Client: The target is a histidine kinase-like ATPase domain-containing protein from Geodermatophilaceae: MNREPTSPVWPSAPPPAAEQGLTWSLDHVSQLPRVRAQLRRHLAEGRSEDPTPESTDLDDQLVLAFDEMASNALRHGGGGVVARVAPHGASWLVEVCDEAPVSPPTPAVDRDPSQGGLGLHLIAEMATAHGWHTHGRAKSVWALLPR

The starting antibody Fv, numbered sequentially along each chain, is: VH: EVQLVESGGGLVQPGGSLRLSCAASGFTISGKRMNWVRQAPGKGLEWVGEIYGEDKGYTTHYAESVKGRFTISRDDSKNSLYLQMNSLKTEDTAVYYCARLLSAFSTNPDLKGGLDPWGQGTTVTVSS VL: DIVMTQTPLSLSVTPGQPASISCKSSQSGPPWLFPLYFNWVLQKPGQSPQRLIYEASKLASGVPDRFSGSGSGTDFTLKISRVEAEDVGVYYCMQSLGLPTFGQGTKLEIK

Backbone model:
């Protein structure tokens, strides 16, 4: 469980391979409440037993990380965003793509406490691994969250 | 109707210059990624270059075969795209198309992915 | 640059019979991402190119449902379940994840 300190810029690294999962195309933050509900339903459907306080906390962390990563891409990507959540071993891969490949994700640059929300630096603390990578004109920003 | 119309093609000698125009109607090119694609006689399609919108600083990219000789520009207020071709060679002989590159990430299925629309093309012939 | 290789380069089909065209790319990004940038373009005789399929499998407006696209990773396929006379032309695969590149084209003819 080696976690690096939060840095001003997320590490440049490709996302780990992951199996199929849920994918969303987004162009506005007003879509996020519906997407969060879909994600929570998916998490509940993947369980055979009632939630525990620990599993609820992990689900909340995943939903918050997804929401902040998607919001950040919508604010800074200059266009539409494709987001996904997919299993990766004992983790969830959260991956958000936009078409701004020269702009690295910037933790806490525009964080304003009066406006609420998590900064990317908080996601880096929750994640077991995180990074960003470019493929041609696409930029991928990703994190592994405990499941 | 969403449409692109190219103009300015013609016959030029090797080493000459020519400027192509592409006029859009039915949509605005502002913020859109615009492209030039060419087709030599009897050959396939070859991408020539692209220009981004203002939000990406009007960044341009070119195929290696035309880099340094061709310049793409746009005038969003006139809804027009341009291709300045200098130091023309016989292998630049082709029909030249303009086309809009749709975002792969749009949520509107009518505006999602690929090159659409394409213009009707304008012919450039480079021969002595 | 990402190289797109089509097979076959020429295809002669009896009307009503199926047709299949393959396109392989020299590389891709993540297998889930590259299909979003993969397209098929049709150029009918004497016409400009037109968008046929986008996102590997989605039909452009006005394209009949006898056309279908599939694929992932580096391997993609265009199928026509029953070829009609109006389907003649040259089919190009195209990717726009990197600098845009086209396949060589597949000429479809009716025999």
């Amino acid at each position: 469980m080696n976690r690096e300190p939060t840095s001003p810029v997320w590490p440049s690294a490709p996302p780990p391979a992951a199996e199929q999962g849920l994918t969303w195309s987004l162009d506005h933050v007003s879509q996020l409440p519906r997407v969060r509900a879909q994600l929570r339903r998916h998490l509940a459907e993947g369980r055979s037993e009632d939630p525990t306080p620990e599993s609820t906390d992990l689900d909340d962390q995943l939903v918050l990380a997804f929401d902040e990563m998607a919001s950040n891409a919508l604010r800074h990507g200059g266009g539409g965003v494709v987001a996904r959540v997919a299993p990766h071993g004992a983790s969830w891969l959260v991956e958000v793509c936009d078409e701004a490949p020269v702009s690295p994700p910037t933790p806490a640059v525009d964080r304003d406490p009066s406006q609420g929300g998590l900064g990317l630096h908080l996601i880096a603390e929750m994640a077991t691994a995180h990074g960003w990578h470019t493929h041609g004109r696409a930029k991928s920003v990703w994190a592994l969250l405990p499941r | 109707e969403v449409q692109l119309v190219e103009s300015g093609g013609g016959l030029v000698q090797p080493g000459g210059s020519l400027r192509l125009s592409c006029a859009a109607s039915g949509f605005t090119i502002s913020g859109k990624r615009m492209n030039w694609v060419r087709q030599a006689p009897g050959k396939g399609l070859e991408w020539v270059g692209e220009i981004y919108g203002e939000d990406k600083g009007y960044t341009t990219h070119y195929a290696e075969s035309v880099k340094g000789r061709f310049t793409i520009s746009r005038d969003d207020s006139k809804n027009s795209l341009y291709l300045q071709m200098n130091s023309l060679k016989t292998e630049d002989t082709a029909v030249y198309y303009c086309a809009r590159l749709l975002s792969a990430f749009s949520t509107n299925p009518d505006l999602k992915g690929g090159l659409d629309p394409w213009g009707q093309g304008t012919t450039v012939t480079v021969s002595s | 640059d990402i190289v797109m290789t089509q097979t076959p380069l020429s295809l002669s089909v009896t009307p009503g019979q199926p047709a299949s065209i393959s396109c392989k790319s020299s590389q891709s990004g993540p297998p889930w991402l590259f299909p979003l940038y993969f397209n098929w373009v049709l150029q009918k005789p004497g016409q400009s190119p037109q968008r046929l399929i986008y996102e590997a499998s989605k039909l452009a407006s006005g394209v009949p449902d006898r056309f279908s696209g599939s694929g992932s990773g580096t391997d993609f396929t265009l199928k026509i379940s029953r070829v009609e006379a109006e389907d003649v032309g040259v089919y190009y695969c195209m990717q726009s994840l990197g600098l845009p590149t086209f396949g060589q084209g597949t000429k479809l003819e009716i025999k």

Consultant: All structures and binding effects here are computed predictions, not experimental measurements.

Client: The first trial pairs VH E50Y with VL P30Q. VH E50 forms a salt bridge with target R137, and VL P30 rests against target H135. What happens?

Consultant: Predicted affinity falls sharply, so the starting design remains the incumbent, the best so far. No reliable pose emerges. Losing the salt bridge is a plausible cause, but the mutations cannot be separated.

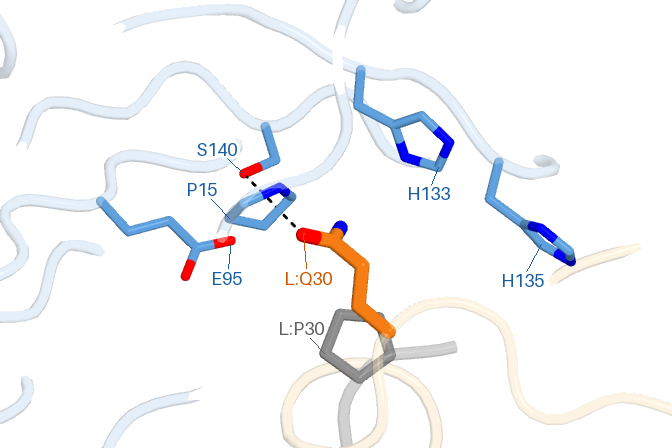
VL P30Q near target E95 and H135, with the old side chain gray, the new one orange and target residues blue. The close-ups each come from a single predicted structure, whose polar contacts are dashed; a bond that most other predictions lack is treated as absent in the text.

Client: What about VH F105P with VL P30G? The phenylalanine covers target G80, V81, V82, C97, D98 and E99, and VL P30 meets target H135.

Consultant: This ranks far lower, with no dependable pose. Proline may distort CDR-H3 while removing a broad contact, and glycine may loosen CDR-L1.

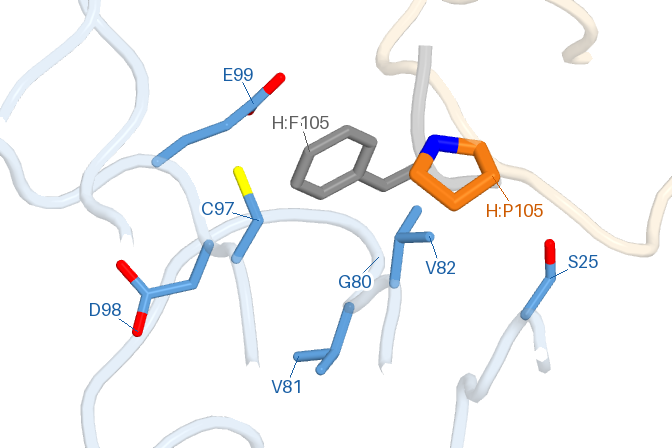
VH F105P beside target G80 to V82 and C97 to E99.

Client: And VL L36F, where the leucine only grazes target V82?

Consultant: It is predicted to improve binding and joins the incumbent. The phenylalanine lies against target T23 and V82, so the larger ring probably covers strand surface that leucine hardly reaches.

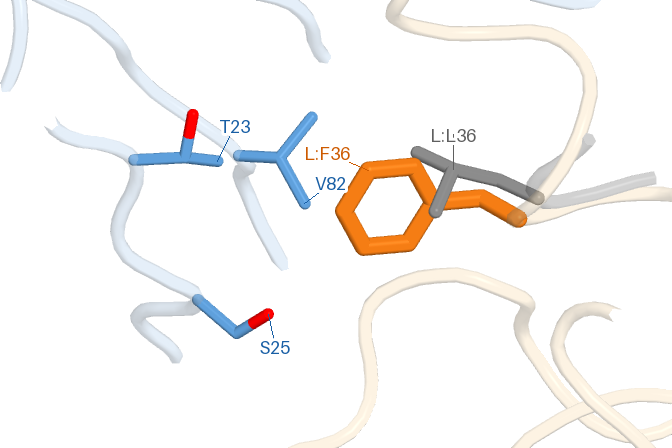
VL L36F with target T23, S25 and V82.

Client: Next come VH T107K and VL W32Y. The threonine contacts target S25, L26 and D27, hydrogen bonding to D27. The tryptophan spans target T23, V82, R84, E95 and C97, hydrogen bonding to E95.

Consultant: The pair is predicted to impair binding severely, and the antibody cannot be placed with confidence. Tyrosine may be too small to replace the indole, or lysine too long for the threonine's site.

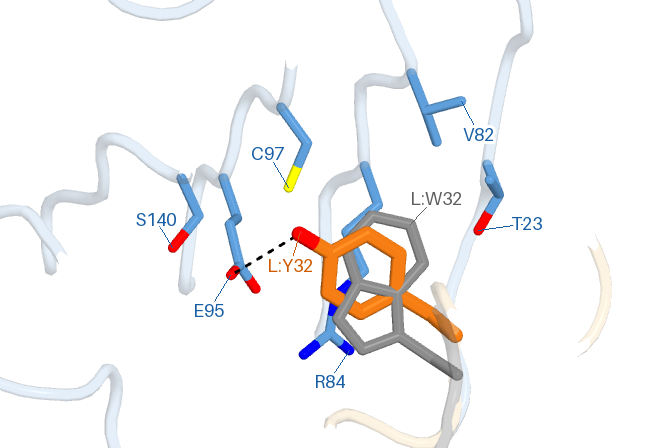
VL W32Y among target V82, R84, E95 and C97.

Client: How do VH F105H and VL L33K fare? The phenylalanine covers the target patch around V82 and C97, and the leucine touches target C97 and H135.

Consultant: The modelled interface deteriorates greatly. Histidine keeps the patch and hydrogen bonds to the backbone of target G80 and C97. Lysine makes a salt bridge with target E95 and a hydrogen bond to target S140, while CDR-H2 gains contact with target P101. However, VL W32 leaves target C97, and VL Y37 loses its hydrogen bond to target E99. Burying polar groups may cost more than their new bonds repay.

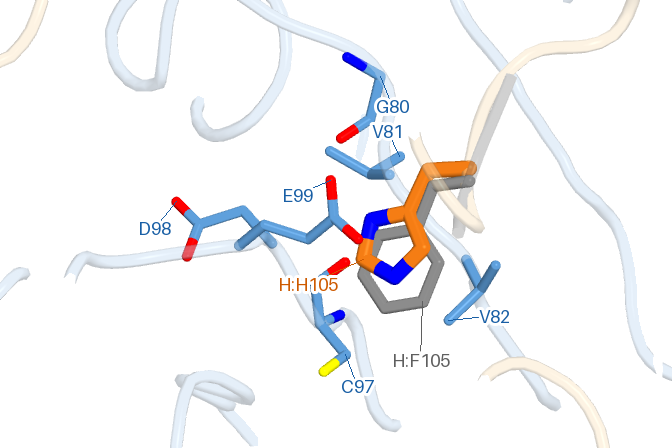
VH F105H with target G80, V82 and C97.

Client: What about VH L101F with VH F105V? The leucine brushes target R137, and the phenylalanine covers that same patch.

Consultant: Predicted affinity falls. VH F101 still only brushes target R137. Valine retains target G80, V81 and E99 but misses V82, C97 and D98. That reduced coverage may contribute, although VL W32 picks up target A83.

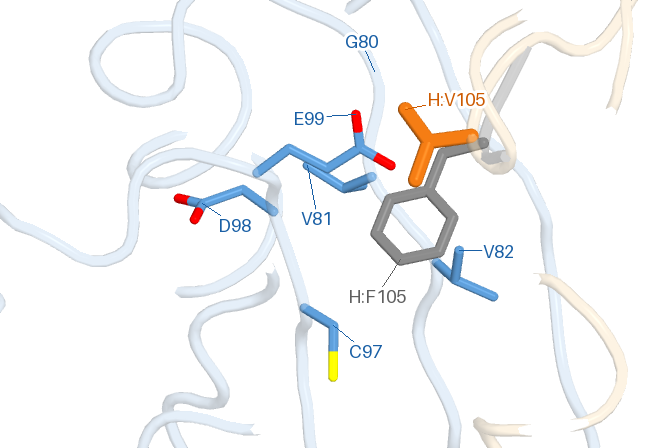
VH F105V with target G80, V81 and E99.

Client: The next trial is VL L97Y. The leucine sits against target H135, and its backbone hydrogen bonds to that of target R137.

Consultant: It ranks lower. Tyrosine keeps both interactions and adds packing and a hydrogen bond to the backbone of target G136, but VL Y37 loses its packing against target E99. The bulkier ring may unsettle nearby contacts.

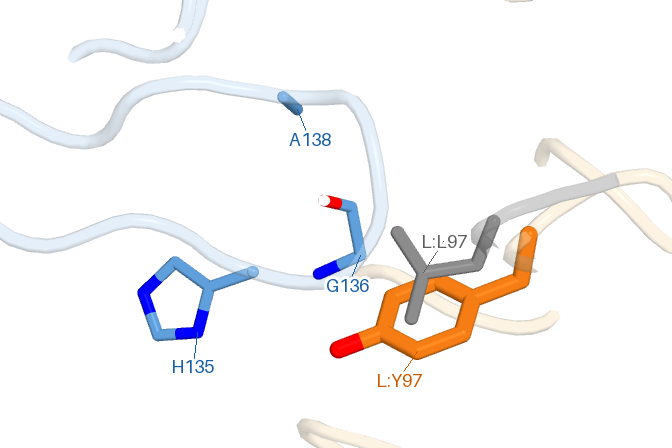
VL L97Y beside target H135, G136 and A138.

Client: And VH F105Q with VL S96D? The phenylalanine has its broad patch, and the serine has a backbone hydrogen bond with target R137.

Consultant: Predicted affinity is about unchanged, and the incumbent stays. Glutamine leaves the patch and merely skims target D27, aspartate keeps the backbone bond, and VL W32 gains target A83. A negative charge near target R137 might compensate, but the contacts do not explain why losing the ring is tolerated.

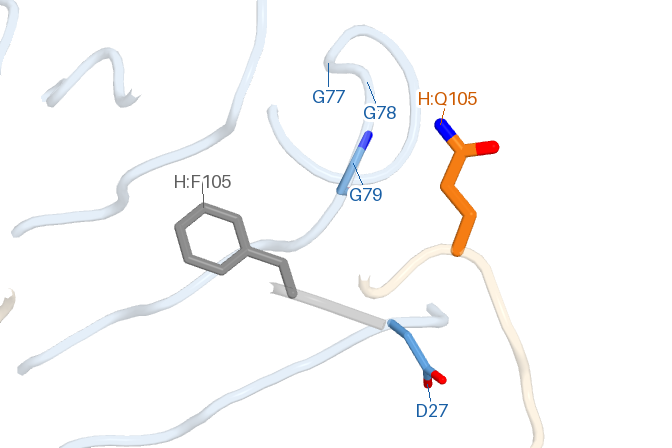
VH F105Q near target D27 and G77 to G79, with the old binder overlaid on the new pose.

Client: What does VH F105I do alone, replacing the ring on that patch?

Consultant: It is predicted to impair binding. Isoleucine keeps most of the contacts but loses target C97, suggesting that a branched side chain fits this surface less well than phenylalanine.

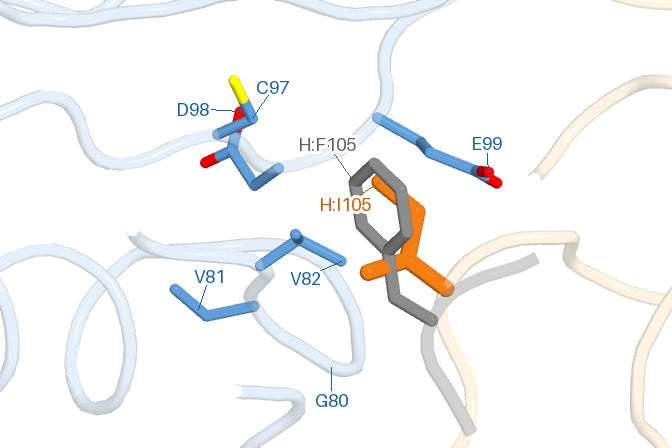
VH F105I with target V82, C97 and E99.

Client: Next are VH K56L and VH T107Q. The lysine leans on target A100, and the threonine lies along target S25 to D27, hydrogen bonding to D27.

Consultant: Predicted affinity rises, and both enter the incumbent. Glutamine keeps the packing and trades the old bond for hydrogen bonds to target Q31 and the backbone of target S25. Leucine grazes target E99, and VH L101 settles against target R137. Either glutamine's reach or removal of the lysine's charge could be responsible.

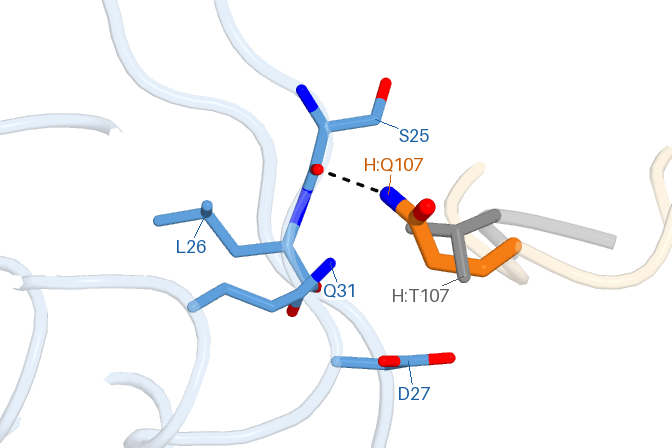
VH T107Q with target S25, L26, D27 and Q31.

Client: What about VH R33N with VH Q107T? The arginine forms a salt bridge with target E99 but lies near target R137, and the glutamine bonds to target S25 and Q31.

Consultant: The modelled interface improves, making this the incumbent. Asparagine only just reaches target R137, and threonine restores the bond to target D27. Relieving repulsion between the arginines may outweigh the lost salt bridge, though neither mutation appears alone.

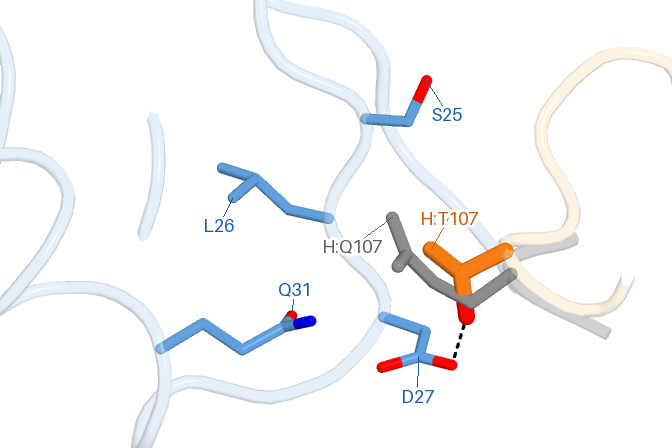
VH Q107T with target S25, L26, D27 and Q31.

Client: And VH L111I with VL P100I? The leucine has no stable target contact, and the proline skims target R137.

Consultant: The pair ranks about level, so neither is kept. Each isoleucine is as uninvolved as the residue it replaces, which probably explains the result.

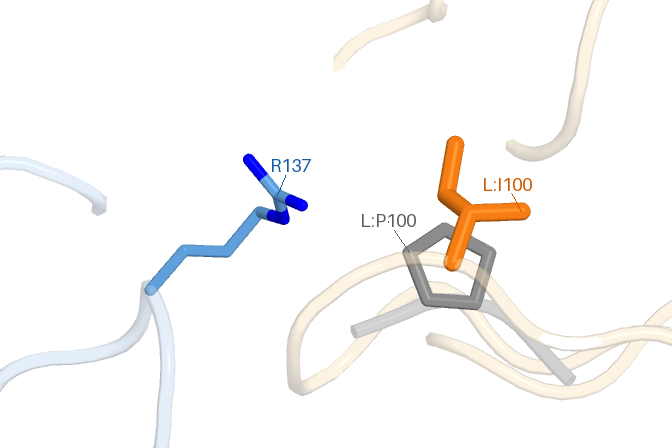
VL P100I near target R137.

Client: This trial combines VH N33Y and VL F36L. The asparagine grazes target R137, and the phenylalanine rests on target V82.

Consultant: The modelled interface deteriorates. Tyrosine contacts target E99 and R137, hydrogen bonding to E99, and VL L33 gains target H135. But VL L36 makes no lasting contact, VH L101 loses target R137, and VH F105 loses target V81. The earlier gain from VL L36F suggests that its reversal contributes, and tyrosine may also crowd its neighbours.

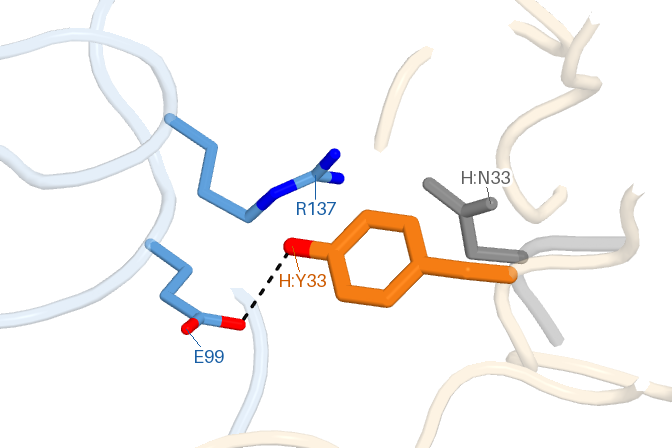
VH N33Y with target E99 and R137.

Client: What about VL P30D, where the proline meets target H135?

Consultant: Predicted affinity holds roughly steady, and the incumbent stands. Aspartate forms a salt bridge with target R84 but sits near the like charge of target E95. VL W32 exchanges its hydrogen bond to target E95 for one to target T23 and gains target A83, while VH L56 loses target A100. The gains and losses seem to cancel.

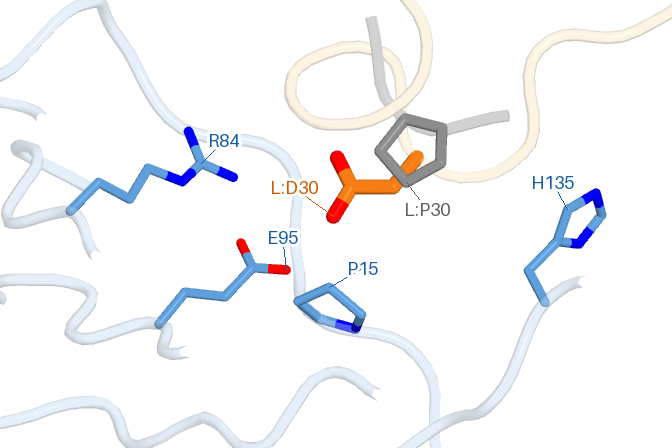
VL P30D among target R84, E95 and H135.

Client: And VL P100I alone, replacing the proline that skims target R137?

Consultant: It ranks about the same and is not carried forward. Isoleucine also hardly reaches the arginine, so it apparently adds little.

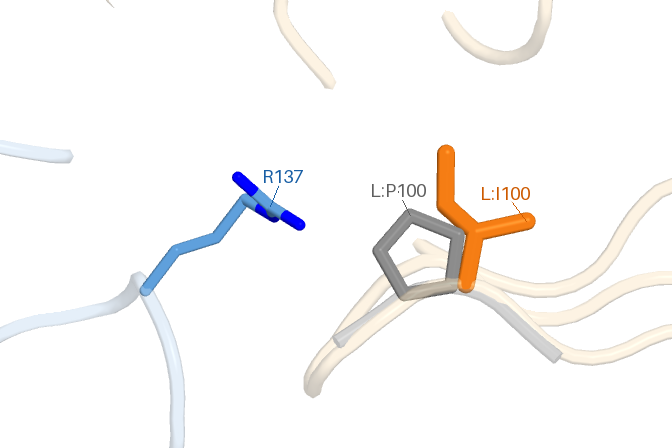
VL P100I beside target R137.

Client: How about VH A104Q with VL S96Q? The alanine brushes target E99, and the serine has its backbone hydrogen bond with target R137.

Consultant: Predicted affinity falls. VH Q104 finds no stable partner, and VL Q96 loses the backbone bond. VH L101 also slips off target R137, and VL Y37 off target E99. The longer side chains may disturb the fit around these target loops.

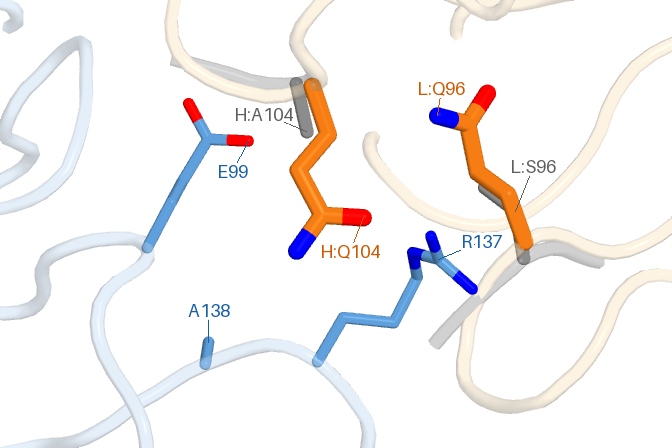
VH A104Q and VL S96Q with target E99, R137 and A138.

Client: Which design ranks highest overall?

Consultant: The one carrying VH R33N, VH K56L and VL L36F, with threonine back at VH 107. It ranks far higher than the start, and its interface is confidently modelled: VH: EVQLVESGGGLVQPGGSLRLSCAASGFTISGKNMNWVRQAPGKGLEWVGEIYGEDLGYTTHYAESVKGRFTISRDDSKNSLYLQMNSLKTEDTAVYYCARLLSAFSTNPDLKGGLDPWGQGTTVTVSS VL: DIVMTQTPLSLSVTPGQPASISCKSSQSGPPWLFPFYFNWVLQKPGQSPQRLIYEASKLASGVPDRFSGSGSGTDFTLKISRVEAEDVGVYYCMQSLGLPTFGQGTKLEIK

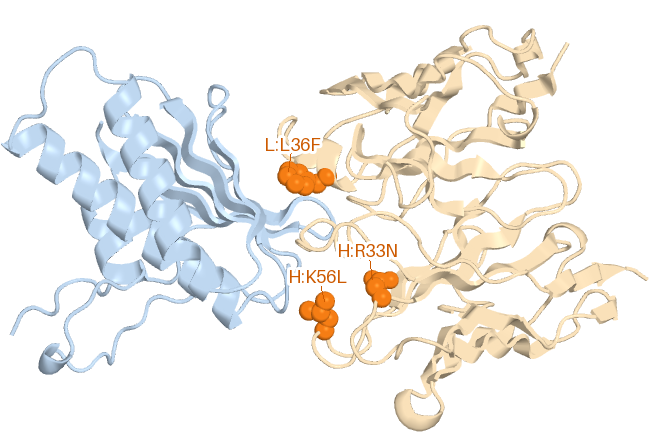
The whole final complex, with the target pale blue, the binder pale orange and side chains that differ from the start as orange spheres.

Client: So what does this target want from a binder?

Consultant: The predictions favor aromatic side chains over the target strands around V82 and C97: VL W32, VL F36 and VH F105. Around target R137, they favor acidic VH E50, a hydrogen bond from VH Y52, and backbone bonds from VL S96, L97 and G98. Target E99 takes hydrogen bonds from VH S103 and VL Y37, and target D27 takes one from the small, polar VH T107. Neutral residues at VH 33 and 56 also appear favored, though that evidence comes from paired mutations.

The predictions discourage branched aliphatic residues at VH 105 and extra bulk at VL 97, and possibly at VL 96. Be wary of new polar bonds that cost existing contacts: several lower-ranking variants weaken the hold of VL Y37 on target E99.